# Nanobody substitutions against a putative HicB family nuclease

The target is a bacterial putative RNase H-like HicB family nuclease.

Target sequence: MRKHKFKVILEQDENDGGYTVTVPALPGCITEGDTIQEALENAQEAIRGYLEALQIQGRPLPEKDIQLFYGEVEVSL

Starting nanobody, numbered sequentially rather than by an antibody scheme: QVQLVESGGGLVQPGGSLRLSCAASGFAFSKKMMTWVRQAPGKGPEWIATILRNGEKYYDDSTKGRFTISRDNAKNTLYLQMTSLKPEDTALYYCAKLRYIFSWLGIVSIAYRGPGTQVTVSS

Computed backbone of the complex, before any changes:
Amino acid sequence: MRKHKFKVILEQDENDGGYTVTVPALPGCITEGDTIQEALENAQEAIRGYLEALQIQGRPLPEKDIQLFYGEVEVSL
Amino acid sequence: QVQLVESGGGLVQPGGSLRLSCAASGFAFSKKMMTWVRQAPGKGPEWIATILRNGEKYYDDSTKGRFTISRDNAKNTLYLQMTSLKPEDTALYYCAKLRYIFSWLGIVSIAYRGPGTQVTVSS
């Protein structure tokens, strides 16, 4: 079976160093972890579950991941 | 041991309000996203809302604008403020810790939940 990559965004919690994970190509797919490794493992499970739920509901699977670009802008106050 | 204990349910008239509480213990509450779920008789569980560890909130479309999830990490307590209640909101409401959510697809994986508190909306 071919493996598919999905981009994930990990946001570190400012207080305890844990992570919230979102998946840009899969709206509403959210998980968390106490370490980066745990967060990524949980994201893999969540993505699998999301895709399986789409199939059960007869909905189309995403054909491609989303293109994302990272940028910085400076603002004066 | 993990415990989740809900309270605040009851009988209310249509258009009324209730505030549900969920007292949590036995785990690091402040480090976990927390969820409210309801289940009406003869139906499957229905995801209502989730609040992330950073305070970000997600709601099911059917209750959006009427229900508000919140948490008090100092008291290890999760809340659901319900307003503009309708007869179709009648259900057993319980709090849960999920492994992940699909905010518009519903609940996929419950790690543990409380016994629930009954909300009945009737004339």

All structures and binding changes described here are computational predictions, not experimental observations.

## 1. R53S and I101R

What happens when the starting binder takes R53S in CDR2 and I101R in CDR3?

Result: Predicted binding is weaker. The binder's Arg53 originally forms salt bridges with target Asp16 and Asp34, while its Ile101 lies against target Ile30, hydrogen-bonded backbone to backbone. The mutant cannot be placed reliably, so its contacts are unknown. The starting design remains the incumbent, the best so far.

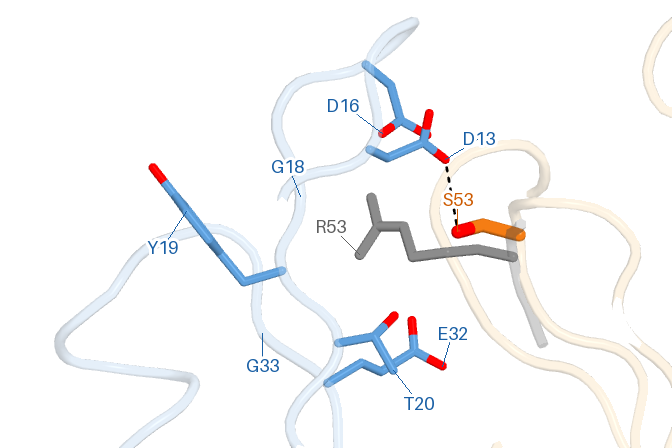
R53S near target Asp16, Gly18 and Glu32, with the old side chain gray, the new one orange and target residues blue. Only one of the repeated predictions is pictured each time, with dashes for its possible hydrogen bonds; some don't hold up in repeat predictions, and the text doesn't count them.

## 2. M33N and R53W

How does the binder fare with M33N in CDR1 and R53W?

Result: It ranks worse. In the incumbent, Met33 meets target Glu32 through packing and a backbone hydrogen bond. Asparagine is shorter and more polar, and tryptophan cannot replace the salt bridges of Arg53. Either could matter, but the mutant's pose is uncertain.

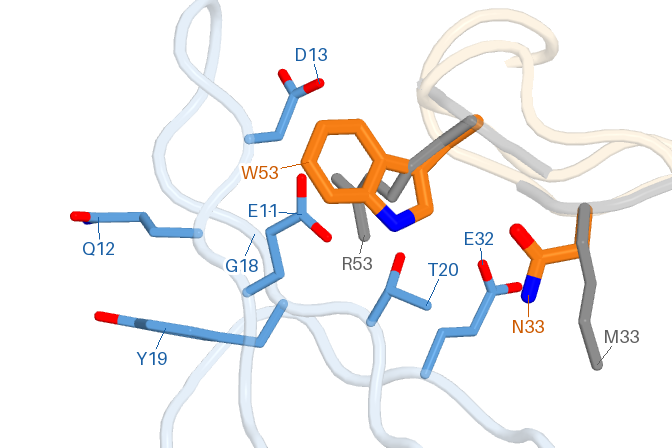
R53W and M33N laid onto the earlier design's pose, near target Glu11, Asp13, Tyr19 and Glu32.

## 3. L52F and R99Y

What do two aromatic substitutions, L52F in CDR2 and R99Y in CDR3, do?

Result: They are expected to hurt. The incumbent's Leu52 touches target Ile30, and its Arg99 makes a backbone hydrogen bond to target Thr31 and a salt bridge with Glu45. With no dependable structure for the mutant, crowding and lost charge are only possible explanations.

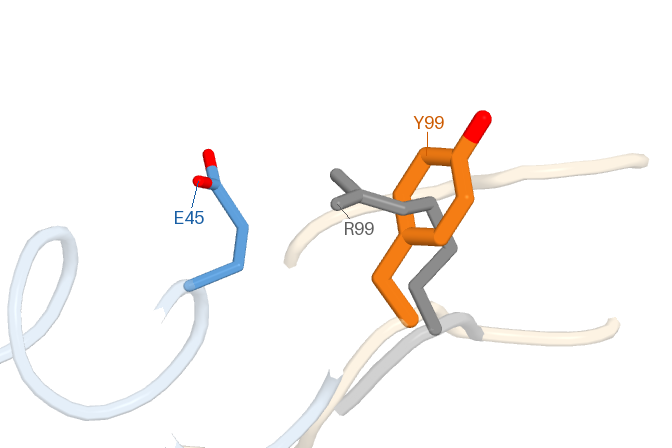
R99Y beside target Glu45.

## 4. M33R

What is the effect of M33R alone?

Result: Predicted affinity decreases. Arginine might seem a natural partner for target Glu32, but no convincing pose emerges. Methionine's uncharged packing may suit this spot better, so a nearby acid is no guarantee that a positive charge will help.

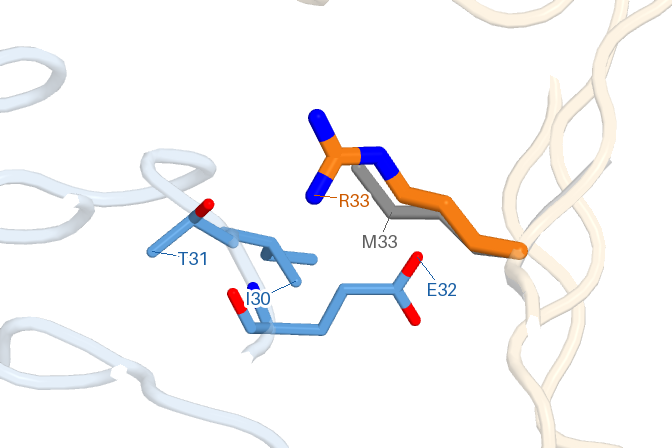
M33R laid onto the earlier design's pose, beside target Ile30, Thr31 and Glu32.

## 5. R53G and F102K

How does R53G combine with F102K in CDR3?

Result: The mutant is predicted to bind worse. The incumbent's Phe102 rests against target Cys29 and helix residues Ala46, Gly49 and Tyr50. Lysine would bring charge to this largely nonpolar patch, while glycine removes the Arg53 side chain. The new contacts are unresolved, and neither substitution can be singled out.

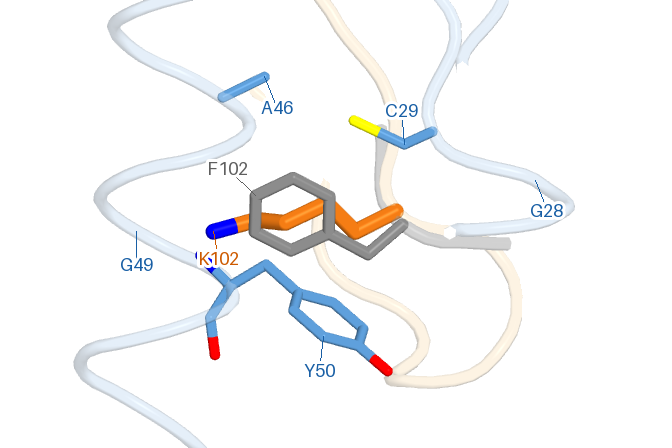
F102K among target Cys29, Ala46, Gly49 and Tyr50.

## 6. R53G and F102Y

What if R53G is paired with F102Y instead?

Result: This mutant also ranks worse than the incumbent and lacks a trustworthy pose. Tyrosine keeps the ring, adding only a hydroxyl. Every mutant replacing binder Arg53 has fallen behind, which suggests that its salt bridges matter, although each carries a second substitution.

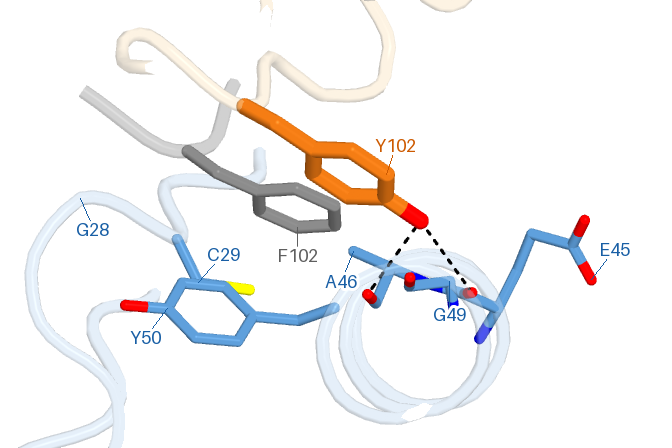
F102Y among target Cys29, Glu45, Ala46 and Tyr50.

## 7. E56R and I101L

What follows from a charge reversal in CDR2, E56R, together with I101L?

Result: Predicted binding is far stronger, and this mutant becomes the incumbent. Binder Glu56 sat near the like charge of target Glu11, whereas Arg56 forms a salt bridge with it. Leu101 preserves the packing and backbone hydrogen bond with target Ile30. Relief of repulsion is a plausible cause, though the substitutions are not tested separately.

Elsewhere, binder Met33 gains contact with target Ile30, and Arg99 loses its salt bridge to target Glu45. Binder Trp104 picks up target Gly28 but gives up contact with Arg59 and a hydrogen bond to Pro27.

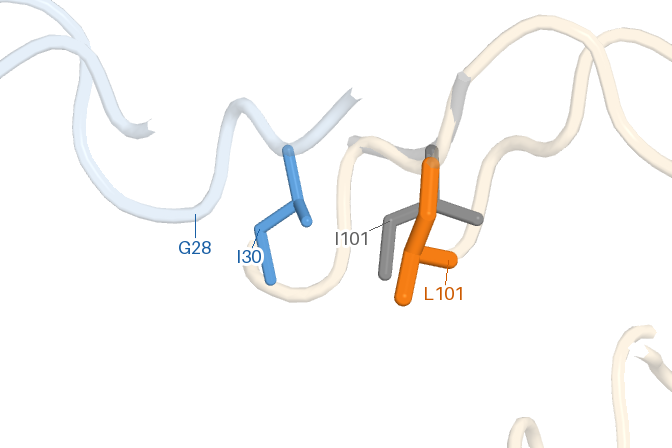
I101L beside target Gly28 and Ile30.

## 8. L98A

With E56R and I101L carried forward, what does L98A in CDR3 do?

Result: Predicted affinity increases, so L98A joins the incumbent. Binder Leu98 only grazed target Glu32, and Ala98 has no persistent contact with the target. The contact between binder Met33 and target Ile30 disappears again. These changes do not explain the gain.

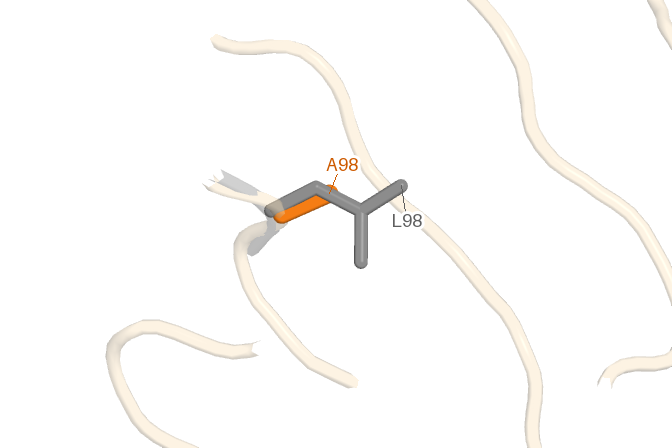
L98A, with no target residue close enough to be drawn.

## 9. K31I and M33Y

How does the new incumbent respond to K31I and M33Y, both in CDR1?

Result: The mutant ranks far worse. Binder Ile31 still touches target Asp16, but without lysine's complementary charge. Tyr33 lies against target Thr31 and Glu32 yet lacks the backbone hydrogen bond that Met33 made to Glu32. These losses may outweigh a new salt bridge from binder Arg53 to the same glutamate.

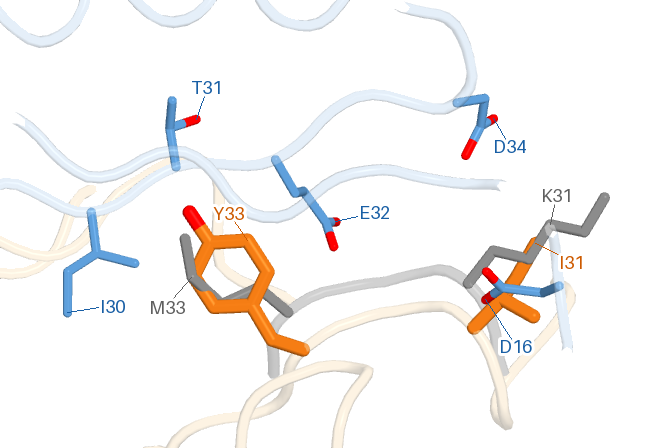
M33Y and K31I near target Asp16, Thr31 and Glu32.

## 10. F102A and W104D

What happens when F102A and W104D remove two rings from CDR3?

Result: Predicted binding is about the same, and the incumbent stays. Binder Ala102 keeps target Tyr50 but no longer reaches Cys29, Ala46 or Gly49. Asp104 keeps target Pro27 but loses Gly28, and binder Tyr100 parts from target Thr31. The contacts do not explain why so much lost packing costs so little, but neither ring appears indispensable in this combination.

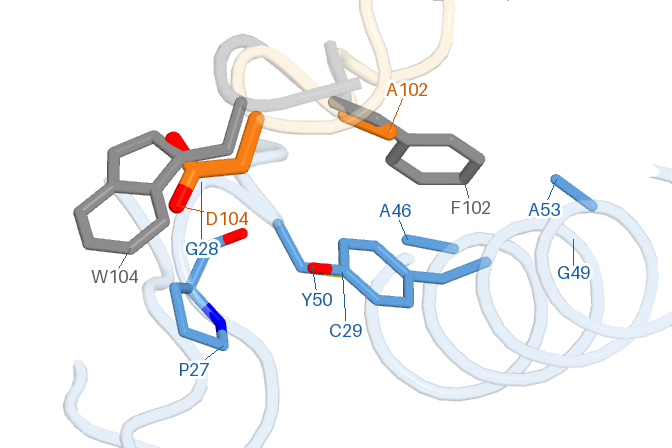
F102A and W104D near target Pro27, Gly28, Cys29 and Tyr50.

## 11. Y100L and F102L

How do two leucines in CDR3, Y100L and F102L, compare with the incumbent?

Result: Predicted affinity decreases sharply. Binder Leu100 retains target Glu45 and Ala46 but loses Thr31, while Leu102 retains target Cys29 and Tyr50 but loses Ala46 and Gly49. Since the previous mutant tolerates alanine at 102, suspicion falls on the missing ring at 100, though branched leucine may also fit poorly at 102.

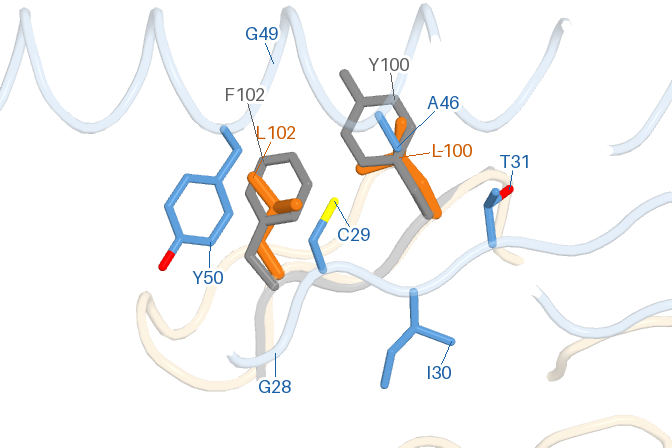
F102L and Y100L near target Cys29, Thr31, Ala46 and Tyr50.

## 12. L101R

What does L101R do by itself?

Result: It is expected to hurt greatly. Binder Arg101 scarcely reaches target Ile30, and the backbone hydrogen bond is gone. Its neighbours loosen too: Tyr100 loses target Thr31, and Phe102 loses target Cys29 and Ala46. A long, charged side chain probably suits nonpolar Ile30 poorly and unsettles this stretch of CDR3.

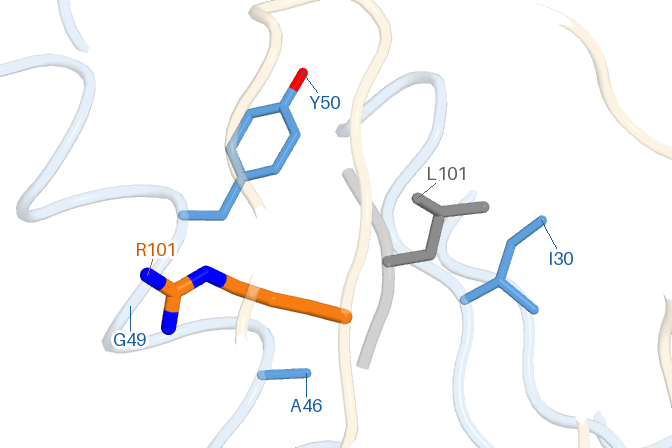
L101R near target Ile30, Ala46, Gly49 and Tyr50.

## 13. Y100F and L101I

Where does a mutant with Y100F and the reversion L101I rank?

Result: It is roughly level with the incumbent, which is retained. Binder Phe100 keeps tyrosine's contacts with target Thr31, Glu45 and Ala46, suggesting that the hydroxyl is dispensable. Ile101 engages target Ile30 just as leucine does. This points indirectly to E56R as the main contributor in mutant 7.

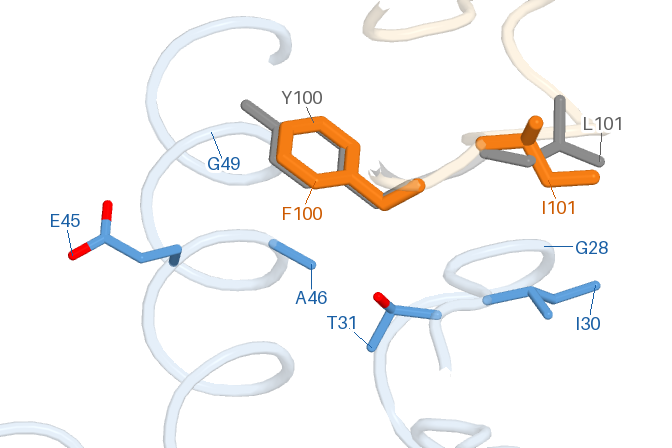
Y100F and L101I near target Ile30, Thr31, Glu45 and Ala46.

## 14. Y100A and F102L

What comes of combining Y100A with F102L?

Result: The mutant is predicted to bind far worse. Binder Ala100 reaches only target Ala46, losing Thr31 and Glu45, and Leu102 again holds just target Cys29 and Tyr50. This fits a need for a broad ring at 100, but both mutants lacking that ring also carry F102L, so the cause is not isolated.

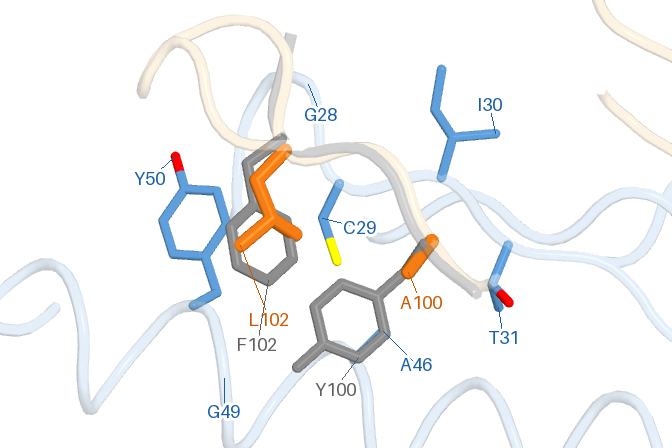
F102L and Y100A near target Cys29, Thr31, Ala46 and Tyr50.

## 15. L101M and S103P

How do L101M and S103P, both in CDR3, affect the design?

Result: Predicted binding is weaker. Binder Met101 preserves both interactions with target Ile30. Pro103 rests against target Gly28 and Ile30 but lacks serine's backbone hydrogen bond with Gly28, and binder Met33 loses its packing against target Glu32. Proline has no amide hydrogen and restricts the backbone, making it the likelier cause.

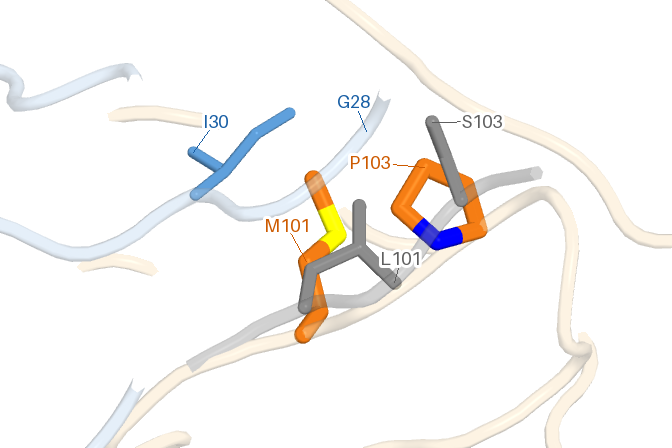
L101M and S103P beside target Gly28 and Ile30.

## 16. F102G and S103P

What if S103P comes with F102G?

Result: The pair ranks far worse. Binder Gly102 only brushes target Gly28 and Tyr50, and Pro103 again touches Gly28 without the hydrogen bond. A new contact between binder Ile107 and target Ala53 does not make up the difference. Adjacent glycine and proline may distort the loop, at a cost beyond the lost packing.

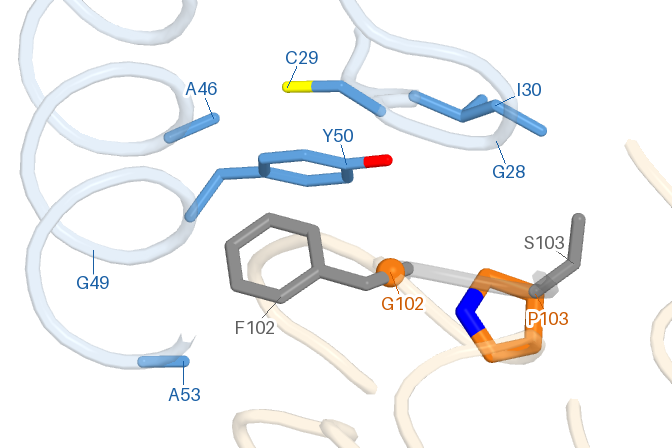
F102G and S103P near target Gly28, Ile30, Tyr50 and Ala53.

## The final design and what the target favors

The best design overall is mutant 8, carrying E56R, L98A and I101L. It is predicted to bind far better than the start, and its interface is modelled with confidence.

Final sequence: QVQLVESGGGLVQPGGSLRLSCAASGFAFSKKMMTWVRQAPGKGPEWIATILRNGRKYYDDSTKGRFTISRDNAKNTLYLQMTSLKPEDTALYYCAKARYLFSWLGIVSIAYRGPGTQVTVSS

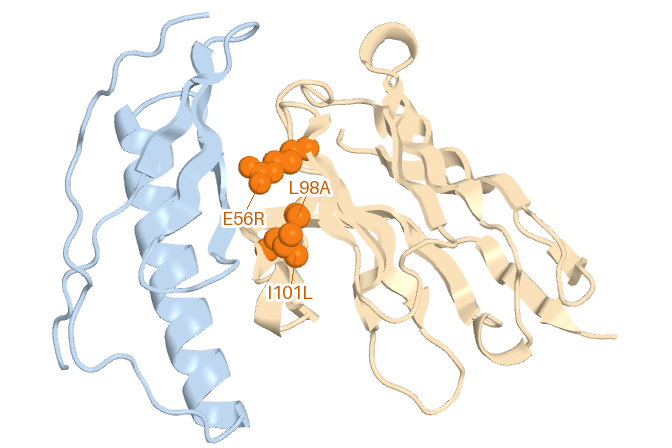
The whole final complex, with the target pale blue, the binder pale orange and side chains that differ from the start as orange spheres.

The predictions favor a CDR3 whose backbone hydrogen-bonds to target Gly28 and Ile30 through binder positions 103 and 101. Position 101 suits a nonpolar side chain, leucine or isoleucine, and serine serves at 103. Position 100 appears to prefer tyrosine or phenylalanine, spanning target Thr31, Glu45 and Ala46. Binder Phe102, Trp104 and Leu105 extend the packing, although F102A with W104D is tolerated. Alanine is preferred to leucine at 98 for unclear reasons.

Near the target's acidic residues, the predictions favor arginine at binder position 53, facing target Asp16 and Asp34, and at 56. The latter's salt bridge to target Glu11 is not among the final model's contacts, so avoiding repulsion may matter more than pairing charges. Binder Leu52 and Tyr58 cover target Ile30, while Lys31 and Met33 meet target Asp16 and Glu32.

The clearest things to avoid are arginine at binder positions 33 and 101, each predicted to hurt alone. Paired substitutions also argue, less directly, against proline at 103, an acid at 56, and losing either Arg53 or the ring at 100.